# Shaping a nanobody against an EF-Tu-like domain

A binder for this site has to cover exposed nonpolar side chains on beta strands while satisfying the charged and polar groups around them. Burying the first kind is favorable, but burying the second is costly unless new partners replace the lost water. The target is a translation elongation factor EFTu-like domain-containing protein, possibly a single domain of it.

Target sequence: MAEEKPIGEVTHYYNKIGVAVIKMTSGTLKVGQNIHIQGHSSDFVQEVSSMQIQHDSIKEAKKGDEFGLKVDQPVREDDKVYLVE

Starting nanobody: QVQLQESGGGLVQAGGSLRLSCTTSGFTYSIKVKSWFRQAPGEEREFVGAIVLFFDVTDYADSVKGRFTISRDNAKNTFYLQMNSLKTEDTAVYYCAATSGGYYELVESYDYWGQGTQVTVSS

Folding the sequences together gives this model.
């Protein structure tokens, strides 16, 4: 699988709690998978340990979903998210 | 359209407690943050506290930390502001608000507002 196509993008970052809001643009993301977050000032890999839509934890995010993810490092709007397989 | 309605305001003596409620209705699936603001006469509307709907994280203005608590009841589509150890400087119109945006301390970030409920703290 080529890493050149992102599966999502960061739409907001709550810096006080370390939570990124991510909108899925393609594919499917599951808890336990690894992702690469990349932008102008971000370039790191992390495991997806938990995801939430509003009040609910979810195990899987699909195209069109917008969810919260606790991120290991700060991110910015428009950072891209890639699946690491 | 999201609609918000506050209730529970009133007159209370300093040191007392009061619980405000905010009932949410309408198309709520895009809402990311719900919050409370307040406005005293002649002052600008100021942030009181918020609940971020990812991981239910709360944040509060320094002036109310340790005295006010935000909680929610999903079955009633309602969130609350529990106000303890009230002071006369807490007197204000309290508003609940909701946004699909990100920044929760700024009045300009909020898409939806209730009409307000008066809280008066007497000495």
């Amino acid at each position: 699988m080529a890493e050149e196509k992102p599966i999502g993008e960061v739409t907001h970052y709550y810096n006080k709690i370390g939570v990124a809001v991510i909108k899925m643009t393609s594919g499917t993301l599951k808890v336990g998978q690894n992702i690469h977050i990349q932008g102008h000032s971000s370039d790191f890999v992390q495991e997806v340990s938990s995801m939430q839509i509003q009040h609910d934890s979810i195990k899987e995010a699909k195209k069109g979903d917008e969810f919260g993810l606790k991120v290991d490092q700060p991110v910015r709007e428009d950072d891209k998210v890639y699946l690491v397989e | 359209q999201v609609q918000l309605q506050e209730s529970g305001g009133g007159l209370v003596q300093a040191g007392g407690s009061l619980r405000l409620s905010c009932t949410t209705s309408g198309f709520t699936y895009s809402i990311k943050v719900k919050s409370w603001f307040r406005q005293a006469p002649g002052e600008e509307r100021e942030f009181v506290g918020a609940i971020v709907l990812f991981f239910d994280v709360t944040d509060y203005a320094d002036s109310v930390k340790g005295r006010f608590t935000i909680s929610r009841d999903n079955a009633k589509n309602t969130f609350y502001l529990q106000m303890n150890s009230l002071k006369t400087e807490d007197t204000a119109v309290y508003y609940c608000a909701a946004t699909s945006g990100g920044y929760y301390e700024l009045v300009e970030s909020y898409d939806y507002w209730g009409q307000g409920t008066q809280v008066t703290v007497s000495s």

Every structure and outcome here comes from prediction, and no affinity has been measured. Numbering is sequential along each chain and follows no antibody scheme. Each design is made from, and compared with, the best so far, called the parent.

## V52I

Binder Val52, in CDR2, rests against target Tyr14 and Ile17. The swap to isoleucine is predicted to be neutral. The larger side chain meets the same partners, so its extra carbon seems to add little. The starting design remains the parent.

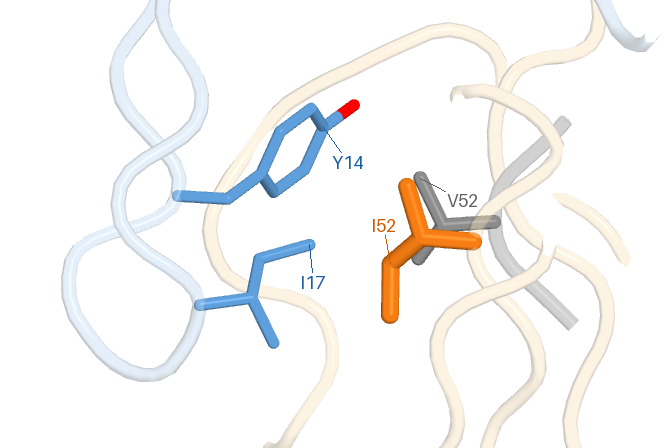
V52I beside target Tyr14 and Ile17, with the old side chain gray, the new one orange and target residues blue. These views use one predicted model apiece and draw its polar contacts as dashes; only those that persist from model to model count as bonds in the text.

## F55N

Binder Phe55, in CDR2, covers target Val19, Ser50, Gln52, Gly68, Leu69 and Lys70, with a backbone hydrogen bond to Gln52. Asparagine here is predicted to diminish binding. No reliable pose emerges, plausibly because a small amide cannot replace the ring's nonpolar surface.

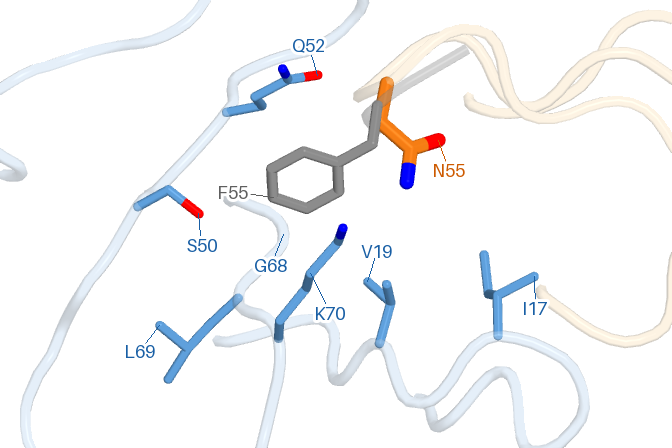
F55N laid onto the parent's pose, near target Val19, Gln52 and Gly68.

## V52I and F55L

This design pairs isoleucine at binder position 52, beside target Tyr14 and Ile17, with leucine in place of the ring covering target Val19 and its neighbors. It is more likely to bind, by the model, and becomes the parent.

Binder Leu55 sits on target Tyr14 and Val19, and the pose shifts. Binder Phe54 gains contact with target Glu66 and a backbone hydrogen bond to Gln54, while binder Thr28 and Ile31 lose their bonds to that glutamine. Binder Lys32 moves from target Val21 to His12. Since V52I alone changes little, leucine probably drives the gain by letting CDR2 settle differently.

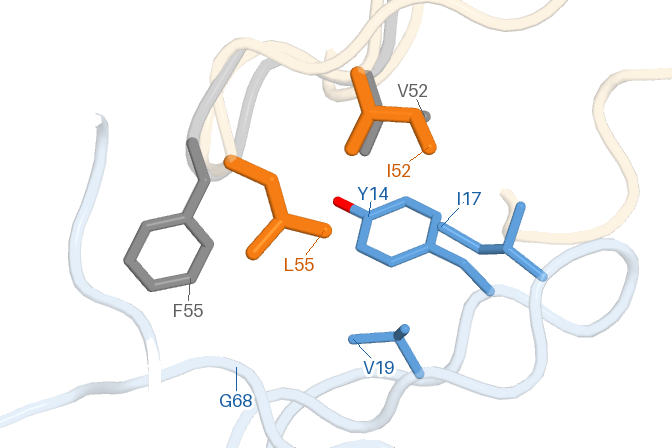
F55L and V52I near target Tyr14, Ile17 and Val19, with the old binder laid onto the new pose.

## K32Y and L55N

Binder Lys32, in CDR1, lies against target His12, and binder Leu55 against target Tyr14 and Val19. The pair of swaps is predicted to be strongly deleterious, leaving no dependable pose. Lost nonpolar packing at position 55 is a likely contributor, though the tyrosine's share is unknown.

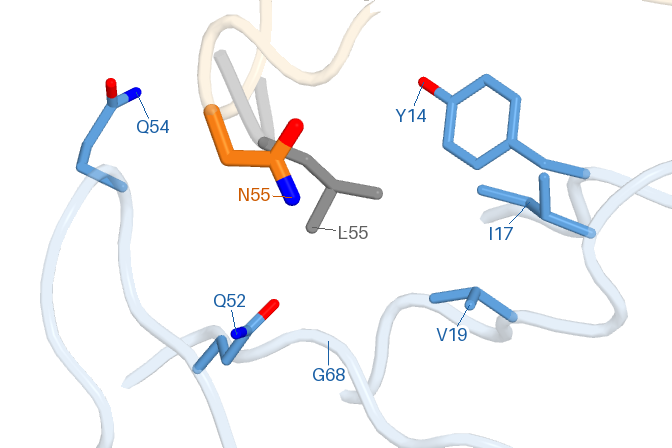
L55N placed on the parent's pose, near target Tyr14 and Val19.

## D56H and G102F

Binder Asp56, in CDR2, touches and hydrogen-bonds to target His55, while binder Gly102, in CDR3, bonds backbone to backbone with target Asn15. The model finds this design far less likely to bind and cannot place it confidently. Either ring might crowd a close polar contact.

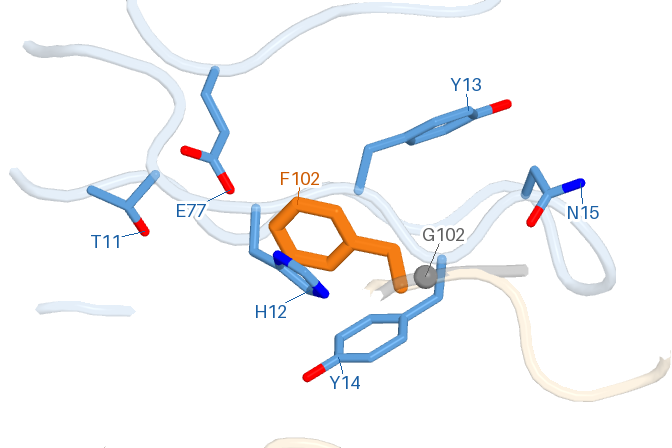
G102F overlaid on the parent's pose, near target His12, Tyr14 and Asn15.

## Y29S

Binder Tyr29, in CDR1, has no lasting contact with the target in this parent. Serine is predicted to boost binding, and the swap is carried forward. It makes no steady contact either, so the contacts do not explain the gain.

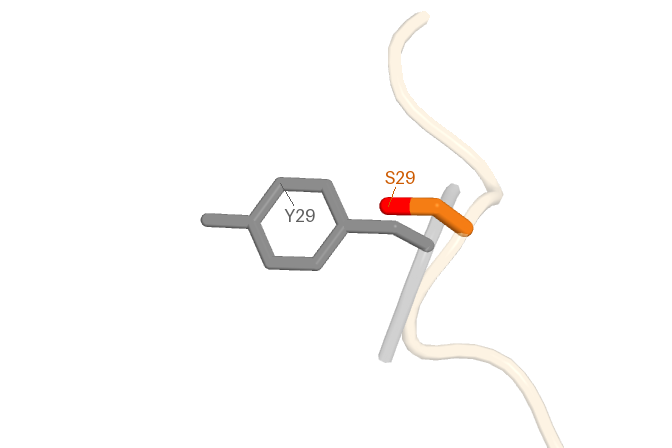
Y29S, with no target residue close enough to draw.

## G101F and Y103F

In CDR3, binder Gly101 grazes target His12 and Tyr14, and binder Tyr103 leans on target Asn15. Together the swaps are predicted to be deleterious. Binder Phe101 reaches target His12 and Val21, and binder Phe103 stays on Asn15. Losing glycine's flexibility or tyrosine's hydroxyl may outweigh the added packing.

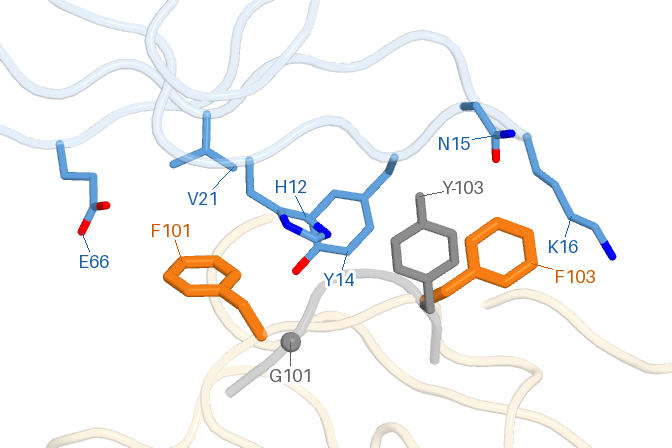
G101F and Y103F near target His12, Asn15 and Val21, with the old binder laid onto the new pose.

## D56S and Y104D

Binder Asp56 contacts target Gln54 and His55, while binder Tyr104, in CDR3, lies against target Tyr14 and Lys16. This design is predicted to diminish binding sharply, and its placement is uncertain. Both side chains shrink, so a lost hydrogen bond to His55, lost aromatic packing or both could be responsible.

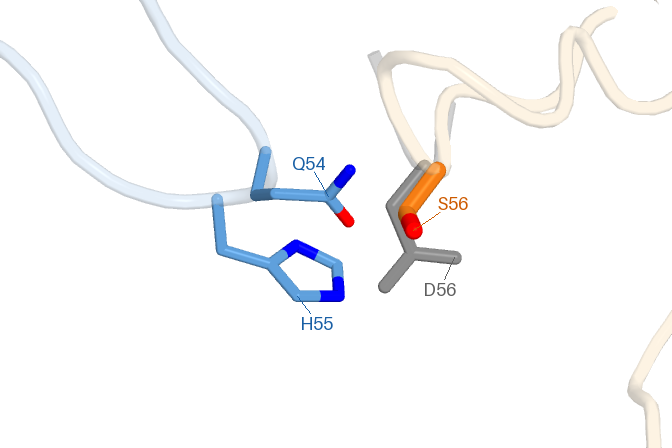
D56S laid onto the parent's pose, beside target Gln54 and His55.

## E105Y

Binder Glu105, in CDR3, rests against target Lys16. With tyrosine there, the design is less likely to bind, by the model. The ring touches both target Asn15 and Lys16, but may be too bulky or nonpolar for this polar loop.

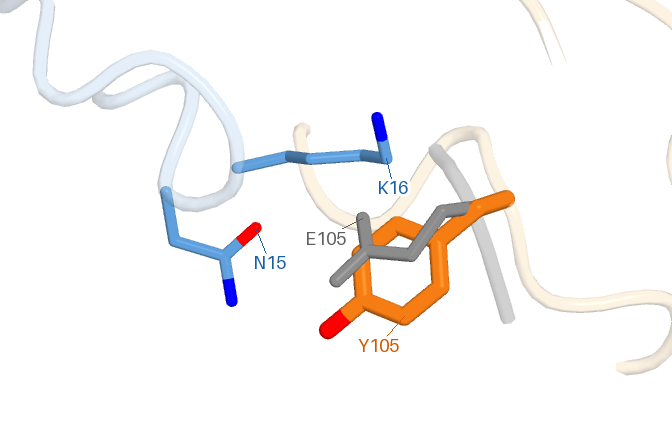
E105Y beside target Asn15 and Lys16.

## F54Y

Binder Phe54, in CDR2, nestles among target Val21, Glu66 and Phe67, with a backbone hydrogen bond to Gln54. Adding a hydroxyl is predicted to be highly deleterious. No convincing pose remains, which suggests that the ring's tip has neither room nor a partner for a polar group.

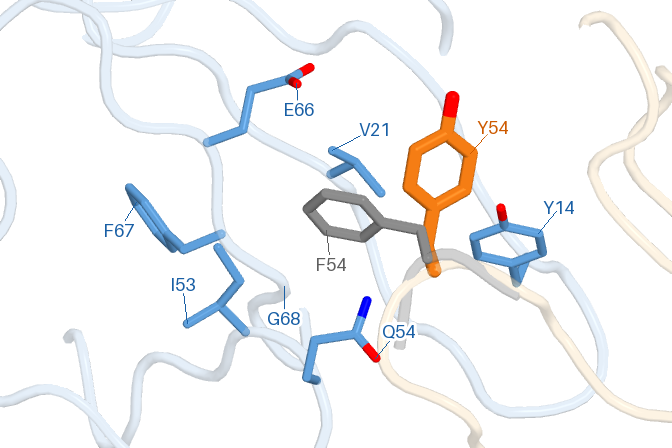
F54Y placed on the parent's pose, among target Val21, Glu66 and Phe67.

## L55F and D59E

Binder Leu55 covers target Tyr14 and Val19, while binder Asp59, in CDR2, touches target Ile17 and forms a salt bridge with Lys16. Predicted binding is greatly diminished by these swaps.

Binder Phe55 adds contact with target Gly68, but binder Glu59 keeps only Ile17, and the salt bridge passes to binder Glu105. Target Gln54 loses its backbone bond with binder Phe54 and its packing with Asp56. Either larger side chain could be displacing CDR2.

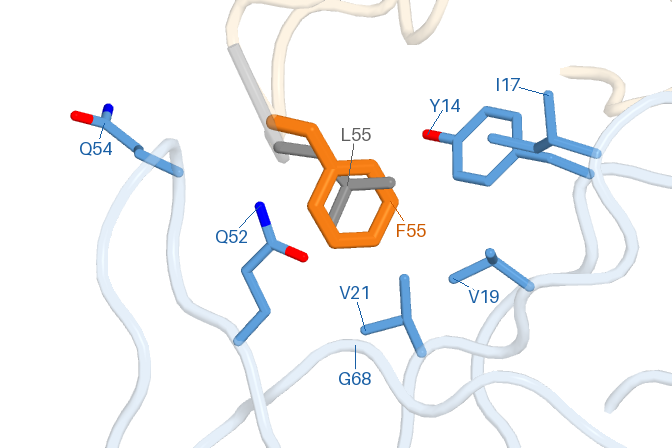
L55F near target Tyr14, Val19 and Gly68.

## L53P and F54L

Binder Leu53, in CDR2, only brushes target Gln54, whereas binder Phe54 meets target Val21, Glu66 and Phe67. The combination is predicted to be deleterious. Both new residues make backbone hydrogen bonds to target Gln54, and binder Tyr103 gains one to target Asn15. However, binder Leu54 packs against Val21 alone, and binder Ile52 and Leu55 lose target Ile17 and Val19, respectively. The bonds apparently cannot repay the lost packing.

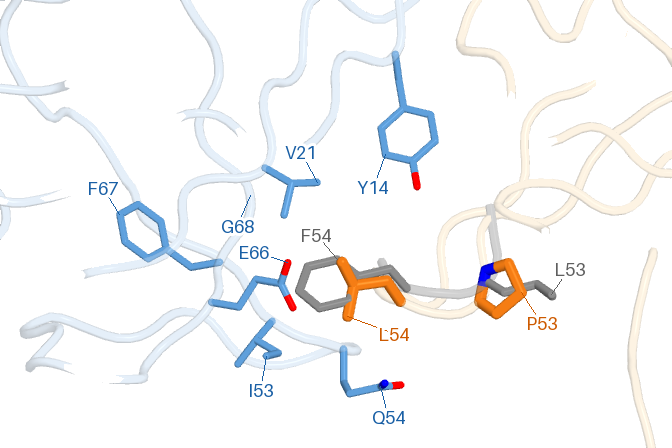
F54L and L53P near target Val21, Gln54 and Phe67.

## L53R

Arginine replaces binder Leu53, which skims target Gln54. By the model, the design is much less likely to bind, and it has no settled pose. So light a contact does not explain the loss, though a long, charged side chain might disturb the loop's shape.

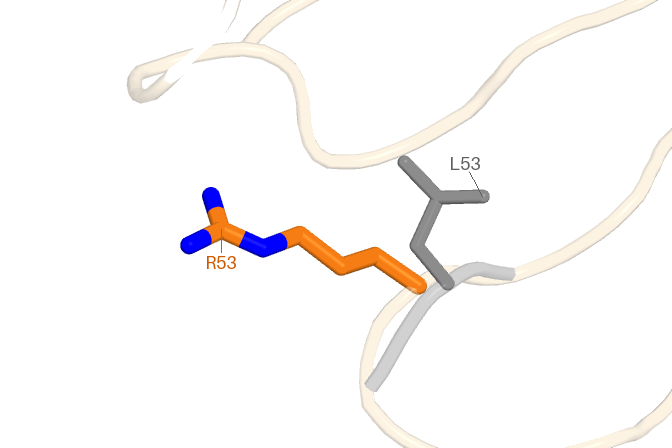
L53R laid onto the parent's pose, with no target residue near enough to draw.

## F54A

This swap removes the binder ring that lies on target Val21, Glu66 and Phe67. It is predicted to diminish binding severely. Alanine merely grazes target Gln54, supporting the idea that the ring anchors the interface.

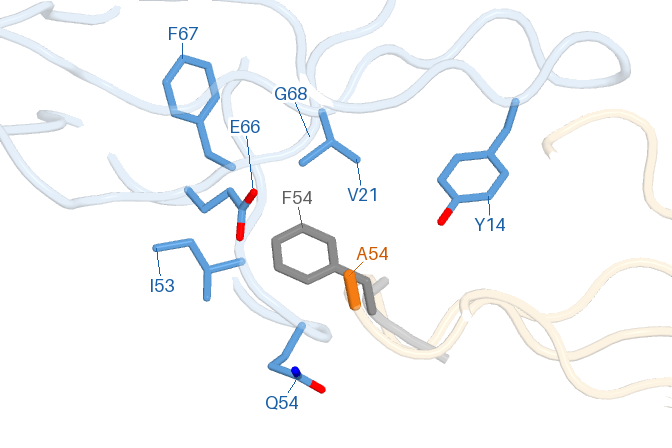
F54A near target Val21, Gln54, Glu66 and Phe67.

## D59N

Binder Asp59 touches target Ile17 and pairs with the positive charge of Lys16. Its amide counterpart is predicted to be strongly deleterious, with no trustworthy pose. Asparagine is nearly the same size, so the missing negative charge is the likely cause.

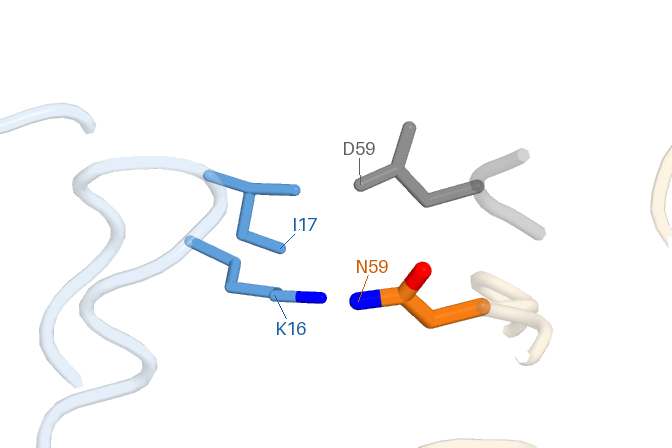
D59N beside target Lys16 and Ile17.

## L55N and E105D

Binder Leu55 sits on target Tyr14 and Val19, and binder Glu105 on target Lys16. The model makes this design far less likely to bind. Binder Asp105 retains Lys16, but binder Asn55 turns to target Gln54 and His55. Binder Asp56 loses Gln54, and binder Phe54 gains target Gly68. Uncovering the nonpolar patch probably hurts, although the swaps are not separated here.

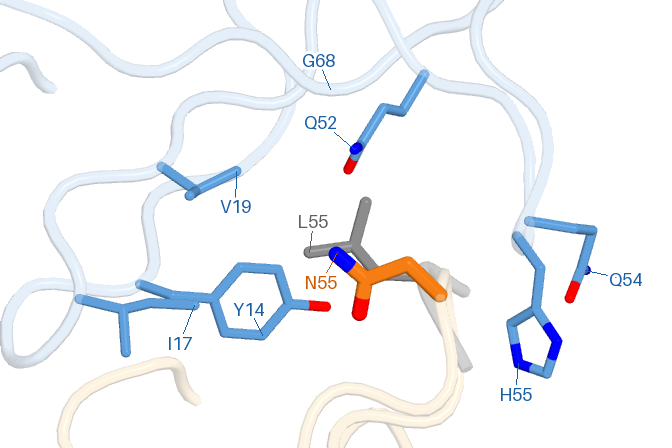
L55N near target Tyr14, Val19, Gln54 and His55.

## I31A and L55P

Binder Ile31, in CDR1, makes no persistent target contact, while binder Leu55 covers target Tyr14 and Val19. These swaps are predicted to diminish binding greatly, and no pose is well supported. Proline may distort CDR2, or alanine may weaken the nanobody's internal packing.

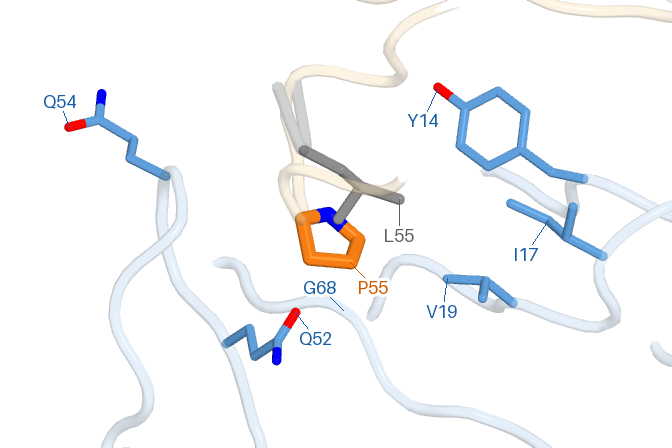
L55P near target Tyr14 and Val19.

## G101S and E105Q

Binder Gly101 lightly touches target His12 and Tyr14, and binder Glu105 lies along target Lys16. The pair is predicted to be beneficial, and both swaps are kept.

Binder Gln105 holds Lys16 and adds a hydrogen bond to target Asn15. Binder Ser101 only brushes target His12, but its neighbors Ser100 and Gly102 gain backbone hydrogen bonds to that histidine. A better polar fit along CDR3 seems responsible, though neither swap can be credited alone.

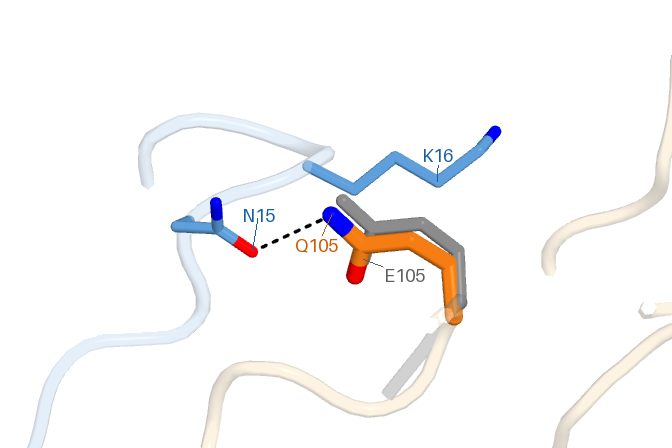
E105Q beside target Asn15 and Lys16.

## Y29S, V52I, F55L, G101S and E105Q together

The best design overall carries these five swaps. By the model it is far more likely to bind than the start, and its interface is predicted with moderate confidence.

Final sequence: QVQLQESGGGLVQAGGSLRLSCTTSGFTSSIKVKSWFRQAPGEEREFVGAIILFLDVTDYADSVKGRFTISRDNAKNTFYLQMNSLKTEDTAVYYCAATSSGYYQLVESYDYWGQGTQVTVSS

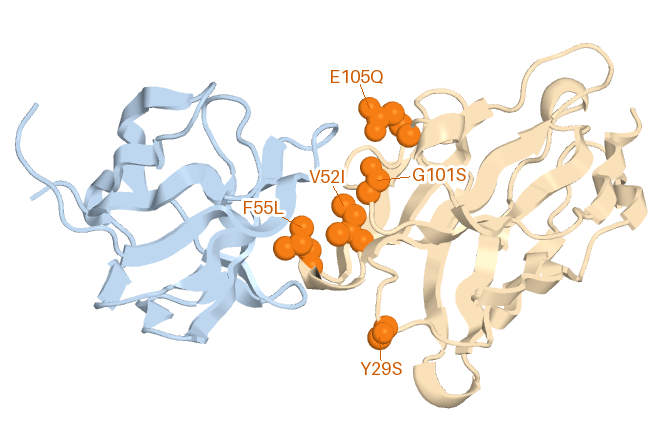
The final complex, with the target pale blue, the binder pale orange and side chains that differ from the start as orange spheres.

## What this target wants from a binder

The predictions favor a closely fitted nonpolar core in CDR2: phenylalanine at binder position 54 against target Val21, Glu66 and Phe67, leucine at 55 over target Tyr14 and Val19, and isoleucine or valine at 52. Around it they favor aspartate at 59 to pair with target Lys16, and a CDR3 that hydrogen-bonds to target His12 and Asn15, with small residues at 101 and 102 and glutamine at 105. Binder Asp56 and Tyr104 appear worth keeping, although, like positions 101 and 102, they are changed only in pairs.

The predictions disfavor shrinking or hydroxylating the ring at binder position 54, asparagine at 55, arginine at 53, tyrosine at 105 and removing the charge at 59. Added contacts alone do not reliably improve predicted binding, and matching each side chain's size and polarity to its patch appears to matter more.